The starting design is a 67-residue helical minibinder set against a DUF7426 family protein from Micrococcales. All structures and binding effects here are computed, not measured, and may be mistaken.

Target sequence: MTSVDFSAWATPGVDLTLGGRAYTVAPPSVARGRQITALAVRAELAIGLVHGEMPTGLAEVIEEIATEPLGVVTLGSGVYEQMVADGLPALDIDRAAYYALHYWARGKAQADWLADLMWGERPEQAGEAAPKAPRRRRSRSGRSTASASQTKTGTTPTTGSPQA

Starting binder: SELFKKESVARFKKIYALYENGKAKEALEKLDVLMDEVKVRADAGDLDAPDMFFGMAHYKYKWEKAQ

Computed backbone of the complex, before any changes:
Amino acid sequence: MTSVDFSAWATPGVDLTLGGRAYTVAPPSVARGRQITALAVRAELAIGLVHGEMPTGLAEVIEEIATEPLGVVTLGSGVYEQMVADGLPALDIDRAAYYALHYWARGKAQADWLADLMWGERPEQAGEAAPKAPRRRRSRSGRSTASASQTKTGTTPTTGSPQA
Amino acid sequence: SELFKKESVARFKKIYALYENGKAKEALEKLDVLMDEVKVRADAGDLDAPDMFFGMAHYKYKWEKAQ
């Protein structure tokens, strides 16, 4: 026998549910994986915590994707294009793209935690932005609550236009 | 915008110093406020905001797990 079945070791894809539909995001290629890592490093540079010099290859990797939508890089062009064809709001596609970025750069547990922040709980789960119950001081805001954003699937937004 | 980015970075550095000085609860409370403001800007299309949100979210996660 001269071959090995690598399926048992292969990284599984990840299923996302958005807009009432399921999308299966494949693991990134080697090239996309490098780009995703570079985006995570750039995020750390953006908040001022990286001391020392920028890694010399970072700018080149970021330049490779400078004109691509984030979702093409992190979700893959097939899933991204399907989300667009399905009419998902651009902000919802961006959220999914950031989830996938976190998933591939930081791991499932951190990505699931981020998903809960982005679309899992809202200050007004039963309605629009209304007075918040004081459960914790600001954690509702930090959980994408009524910081004037209340996104539900596909319905968008207070951050953009009125509910429709 | 570059101004929002500079101000947000300065605020995050102060929050980071609170965490380093053992004031994790205060740091996380202030981080929640900052991340909400950054997210509002990212949702509005400010091109400087998404990277900051992603970077801050990473530290919020790590700090909460450490508590």

The binder's third helix makes most of the contacts, running across target Ala43, Ile47, Tyr98, His102 and Trp113 and forming polar interactions with target Arg42, Arg106 and Gln110. Its first helix covers the target from Ile47 to Leu49, and its second reaches target Met118. Substitutions are always in the binder, and the starting design is the first lead.

## Variant 1: positions 36 and 58

Problem. Asp36 has no stable target contact, while His58 hydrogen-bonds to target Arg106 and Gln110. What follows from glutamate in place of Asp36 and tryptophan in place of His58?

Solution. The pair is expected to reduce affinity. Glu36 only grazes the target. Trp58 hydrogen-bonds to target Glu44 but merely rests against Arg106 and Gln110, and the binder shifts. The lost hydrogen bonds may matter, though neither substitution is isolated.

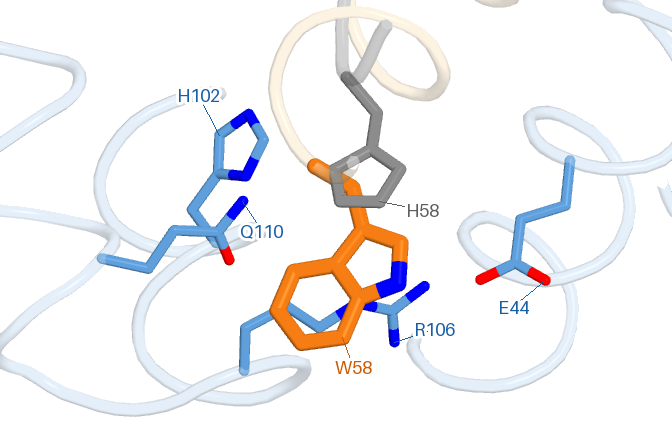
Tryptophan (orange) in place of His58 (gray), with target Glu44, Arg106 and Gln110 (blue). Here and below, any dashes link polar atoms that lie close in one sampled model; the text follows the consensus of the predictions, so the two can differ.

## Variant 2: position 54

Problem. Phe54 lies against target Tyr98 and His102. What does leucine in its place do?

Solution. Affinity is expected to stay about the same, so the lead stands. Leu54 touches the same residues, and binder Asp43 reaches target Leu91. An aliphatic side chain apparently serves as well as a ring here.

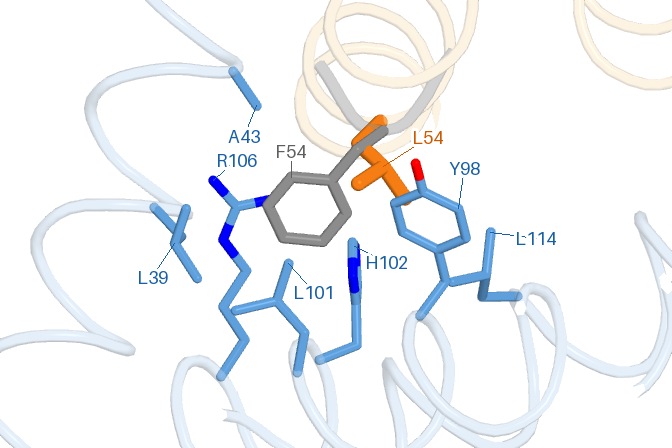
Leucine in place of Phe54, near target Tyr98 and His102.

## Variant 3: position 32

Problem. Asp32, in the second helix, makes no lasting target contact. How does tyrosine in its place fare?

Solution. It is expected to reduce affinity greatly. No reliable bound arrangement emerges, and the contacts do not explain why.

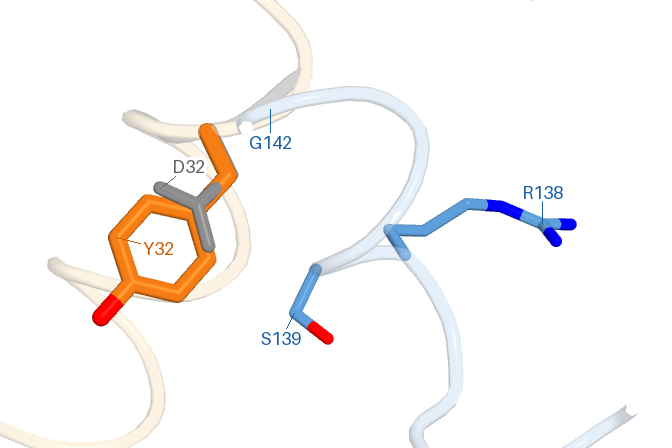
Tyrosine in place of Asp32, overlaid on the earlier pose near target Arg138 and Ser139.

## Variant 4: position 61

Problem. Tyr61 rests on target Ala109, Gln110 and Trp113. What is the effect of threonine in its place?

Solution. A large reduction in affinity is expected, and the binder's placement becomes uncertain. Threonine probably cannot cover the surface that the ring did, and its branched side chain is less suited to a helix.

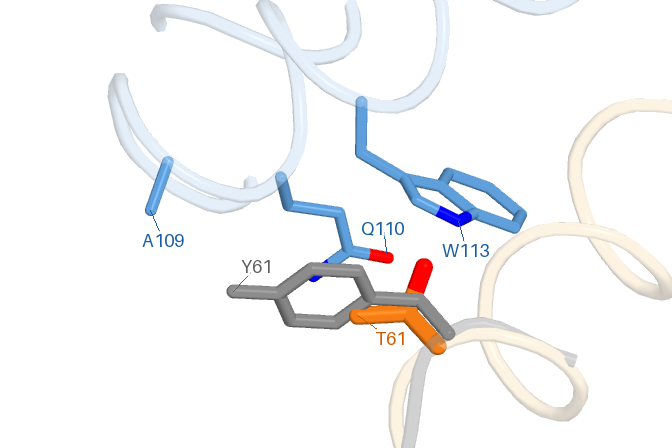
Threonine in place of Tyr61, overlaid on the earlier pose beside target Ala109, Gln110 and Trp113.

## Variant 5: positions 36 and 58

Problem. Asp36 lacks a steady partner, and His58 bonds to target Arg106 and Gln110. What about arginine in place of Asp36 with serine in place of His58?

Solution. This combination is expected to reduce affinity. The binder shifts, Arg36 finds no steady partner, and Ser58 only brushes target Arg106 and Gln110. Serine may be too short to bond with them, although Arg36 could share responsibility.

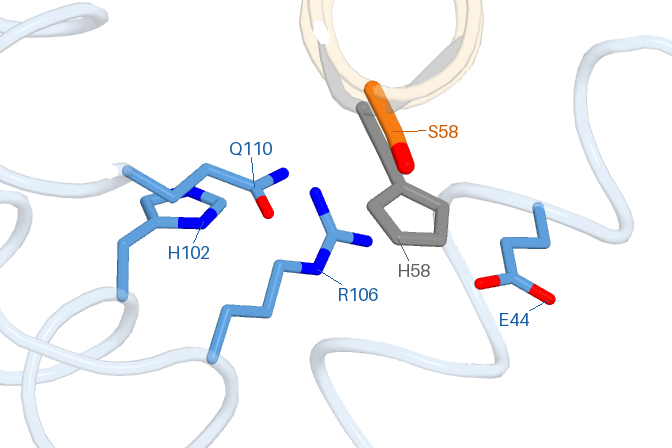
Serine in place of His58, near target Arg106 and Gln110.

## Variant 6: position 39

Problem. Lys39 leans on target Met118. How does phenylalanine in its place compare?

Solution. Phenylalanine is expected to enhance affinity, and this variant becomes the current lead. The binder repositions, with Phe39 still against target Met118. An uncharged ring plausibly suits methionine's nonpolar surface better than lysine does.

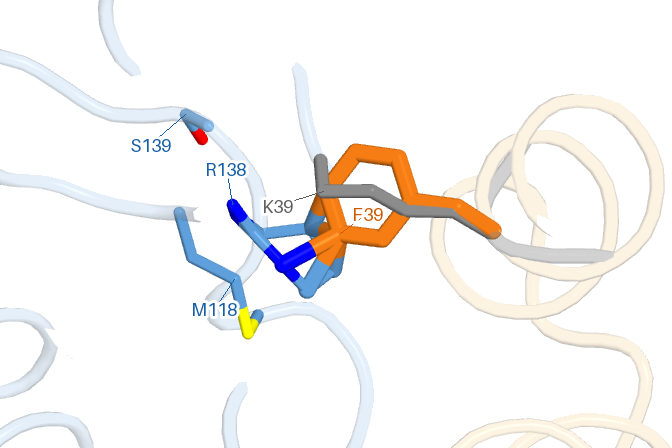
Phenylalanine in place of Lys39, beside target Met118.

## Variant 7: position 55

Problem. Gly55 lightly touches target Ala43, Ile47 and Arg106. What happens with asparagine in its place?

Solution. Affinity is expected to fall sharply, with no dependable model of the complex. Glycine probably lets the helix approach the target closely, leaving no room for asparagine's side chain.

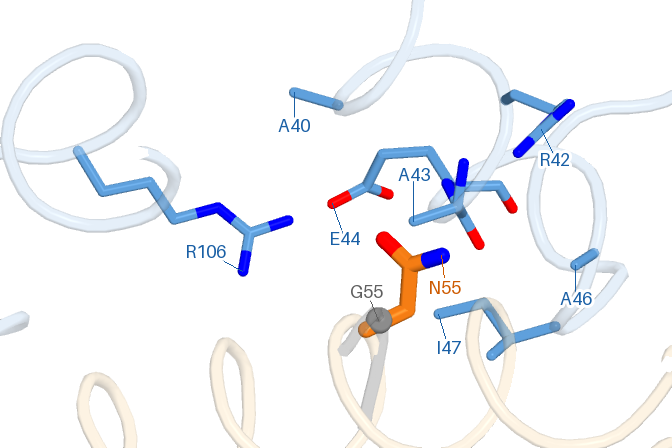
Asparagine in place of Gly55, overlaid on the earlier pose near target Ala43, Ile47 and Arg106.

## Variant 8: positions 50 and 53

Problem. In the current lead, Pro50 has no steady contact and Phe53 meets target Met118. What comes of isoleucine in place of Pro50 and glutamate in place of Phe53?

Solution. Little change in affinity is expected, and neither is kept. The binder shifts, Ile50 has no steady partner, and Glu53 still meets target Met118. Glutamate's methylene groups may partly replace the ring, or the two effects may cancel.

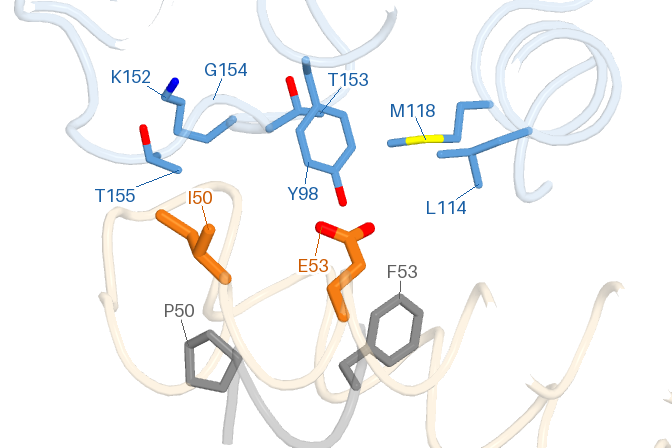
Isoleucine in place of Pro50 and glutamate in place of Phe53, with target Tyr98, Leu114 and Met118.

## Variant 9: position 54

Problem. With Phe39 present, Phe54 contacts target Ala43, Leu101 and His102 and has a backbone hydrogen bond with Arg106. What does leucine in place of Phe54 do now?

Solution. Here it is expected to enhance affinity, and it joins Phe39 in the current lead. Leu54 lies against target Tyr98 and Leu101, with a backbone hydrogen bond to His102. As the binder shifts, Phe39 reaches target Arg95, while binder Asp43 touches target Leu91 and forms a salt bridge with Arg95. Leucine made no clear difference alongside Lys39, so its benefit seems to depend on Phe39, perhaps through this new seating.

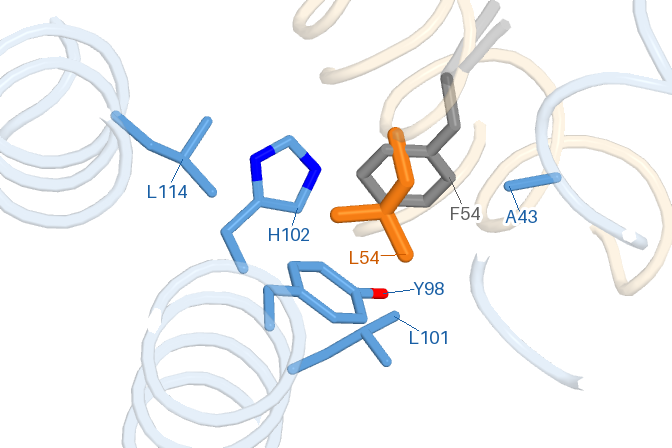
Leucine in place of Phe54, among target Tyr98, Leu101 and His102.

## Variant 10: position 43

Problem. Binder Asp43 touches target Leu91 and pairs with Arg95. What results from leucine in its place?

Solution. The substitution is expected to reduce affinity substantially. Leu43 rests on target Arg95 but cannot form a salt bridge, and binder Leu54 loses its backbone hydrogen bond. Nonpolar contact seems a poor replacement for the charge pair.

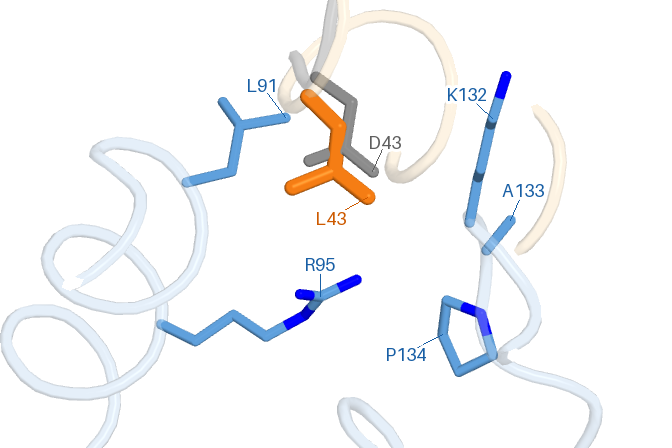
Leucine in place of Asp43, near target Leu91 and Arg95.

## Variant 11: positions 50 and 58

Problem. Pro50 now touches target Tyr98, while His58 lies against target Glu44 and bonds to Arg106 and Gln110. How does alanine in place of Pro50 fare with asparagine in place of His58?

Solution. Together they are expected to enhance affinity, and both enter the current lead. Ala50 keeps the Tyr98 contact, and Asn58 hydrogen-bonds to all three polar target residues, though binder Met52 leaves target Ile47. An amide both donates and accepts hydrogen bonds, which may suit this mixed cluster, but the gain cannot be assigned to either substitution.

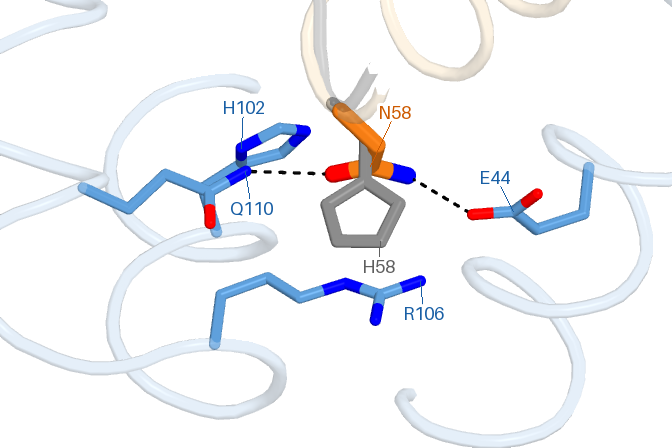
Asparagine in place of His58, with target Glu44, Arg106 and Gln110.

## Variant 12: position 54

Problem. Leu54 contacts target Tyr98 and His102, with a backbone hydrogen bond to the latter. What does phenylalanine in its place do to this lead?

Solution. Expected affinity drops steeply. Phe54 touches more of the target, including Ala40, Ala43, Leu101 and Arg106, but the binder moves. Despite some new contacts elsewhere, Phe39 leaves target Arg95, Ala50 leaves target Tyr98 and Phe53 leaves target Leu117. The ring probably disrupts the seating available once Phe39 is present.

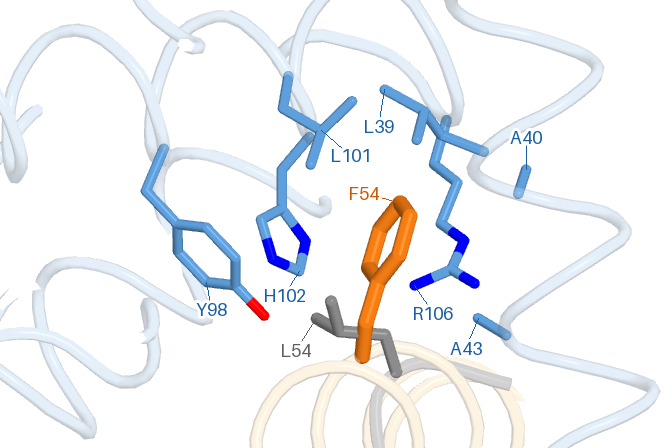
Phenylalanine in place of Leu54, among target Ala40, Ala43, Leu101, His102 and Arg106.

## Variant 13: position 57

Problem. Ala57 sits against target Trp113. What is the result of arginine in its place?

Solution. Arginine is expected to reduce affinity severely, and no convincing bound position is found. A long, charged side chain probably cannot fit where a methyl group meets the tryptophan ring.

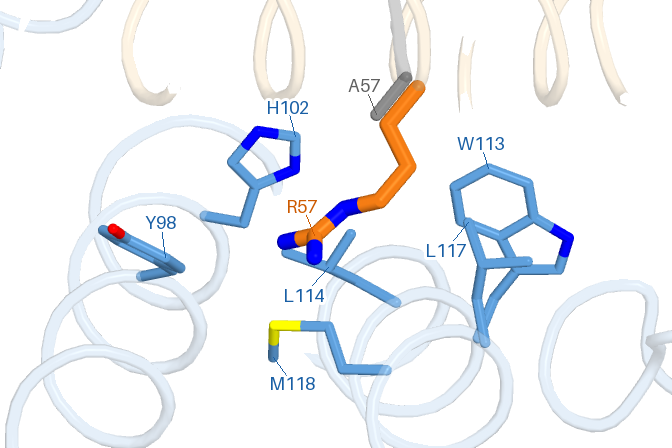
Arginine in place of Ala57, overlaid on the earlier pose near target Trp113, Leu114 and Leu117.

## Variant 14: positions 39 and 64

Problem. Phe39 contacts target Arg95 and Met118, and Glu64 hydrogen-bonds to target Trp113. What follows from asparagine in place of Phe39 and arginine in place of Glu64?

Solution. A major loss of affinity is expected, and the complex cannot be modelled with confidence. The pair removes both a nonpolar ring and a hydrogen-bond acceptor, so either could be responsible.

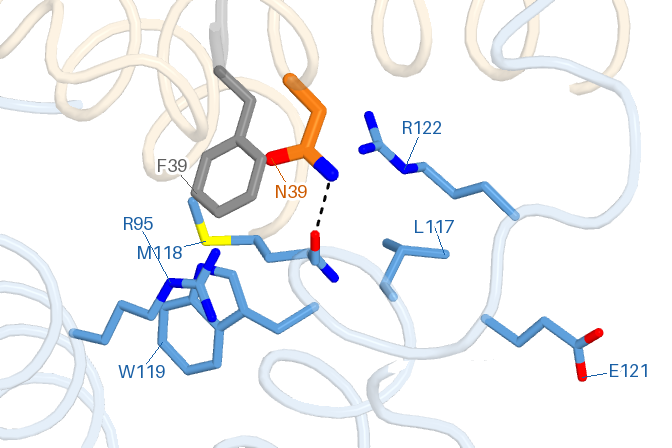
Asparagine in place of Phe39, near target Arg95 and Met118.

## Variant 15: position 43

Problem. Binder Asp43 forms a salt bridge with target Arg95. How does lysine in its place fare?

Solution. Lysine is expected to reduce affinity strongly. It brings a positive charge close to target Arg95, and binder Phe39 loses contact with that arginine. Repulsion may contribute, but neutral leucine also fared badly, which points to the missing negative charge.

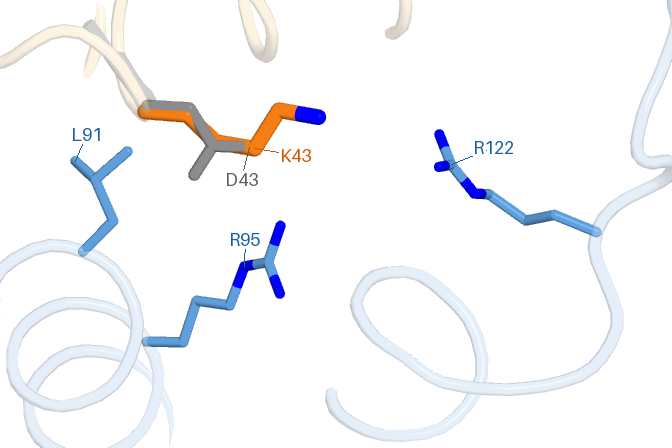
Lysine in place of Asp43, near target Leu91 and Arg95.

## Variant 16: position 12

Problem. Phe12, in the first helix, covers target Ile47 and Leu49. What changes with leucine in its place?

Solution. The smaller residue is expected to reduce affinity. Leu12 keeps both partners and binder Met52 regains target Ile47, but binder Lys13 loses target Gly48. Leucine may cover this nonpolar patch less fully.

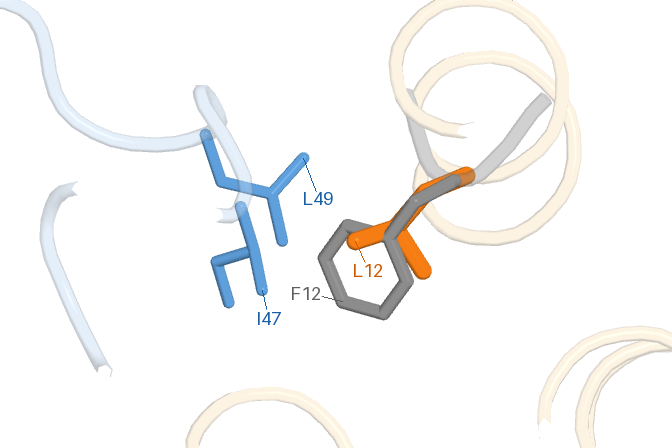
Leucine in place of Phe12, beside target Ile47 and Leu49.

## Variant 17: position 58

Problem. Asn58 hydrogen-bonds to target Glu44, Arg106 and Gln110. What does tryptophan in its place do?

Solution. Much lower affinity is expected. Trp58 lies against target Arg106 and Gln110 without any of those hydrogen bonds. This single substitution suggests that bulk cannot replace the polar network, in keeping with the earlier tryptophan variant.

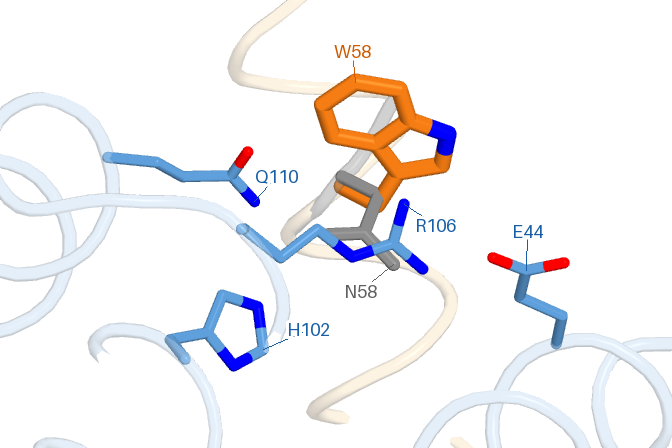
Tryptophan in place of Asn58, with target Glu44, Arg106 and Gln110.

## Variant 18: position 51

Problem. Asp51 forms a salt bridge with target Arg42 and touches target Ala43. What is the effect of asparagine in its place?

Solution. Affinity is expected to be essentially unchanged, and the lead keeps Asp51. Asn51 only skims target Arg42, Ala43 and Ala46. This salt bridge apparently contributes little, perhaps because water competes for both charges.

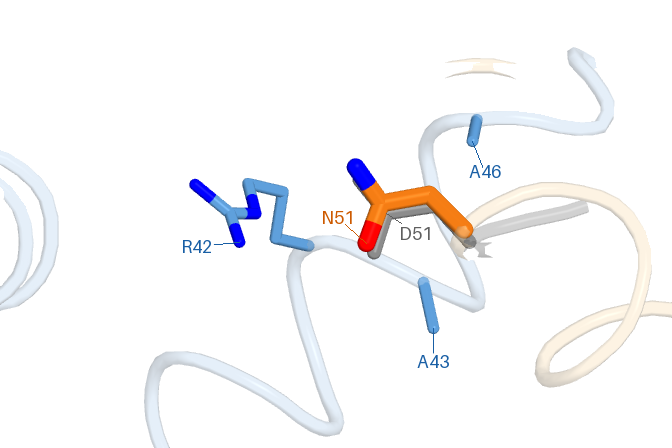
Asparagine in place of Asp51, near target Arg42, Ala43 and Ala46.

## The resulting design

The best design comes from variant 11 and carries Phe39, Ala50, Leu54 and Asn58. Its interface is modelled with confidence, and it is expected to have much higher affinity than the starting design.

Final binder: SELFKKESVARFKKIYALYENGKAKEALEKLDVLMDEVFVRADAGDLDAADMFLGMANYKYKWEKAQ

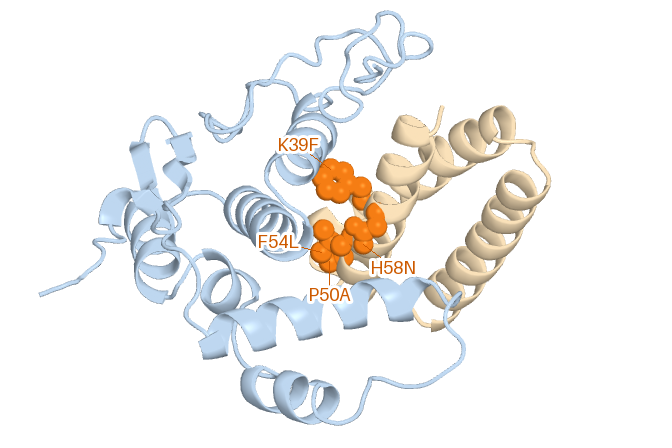
The final complex, with the target pale blue, the binder pale orange and the side chains that differ from the start as orange spheres.

## What this target wants

The predictions favor aromatic binder residues at three sites: Phe12 over target Ile47 and Leu49, Phe39 against target Arg95 and Met118, and Tyr61 against target Trp113. With Phe39 present, they prefer leucine to phenylalanine at position 54, beside target Tyr98 and His102. Binder Gly55 and Ala57 appear to need to stay small.

Among polar contacts, they favor a negative charge at binder position 43, facing target Arg95, and a compact hydrogen-bonding residue at 58 that can reach target Glu44, Arg106 and Gln110. Asparagine fits that description, though its gain appeared only together with Ala50. The charge at binder position 51 looks dispensable, and positions 50 and 53 tolerate a joint change.

The predictions argue against leucine or lysine at binder position 43, tryptophan at 58, threonine at 61 and bulk at 55 or 57. They also disfavor tyrosine at 32, so a position without steady target contact is not necessarily free to change.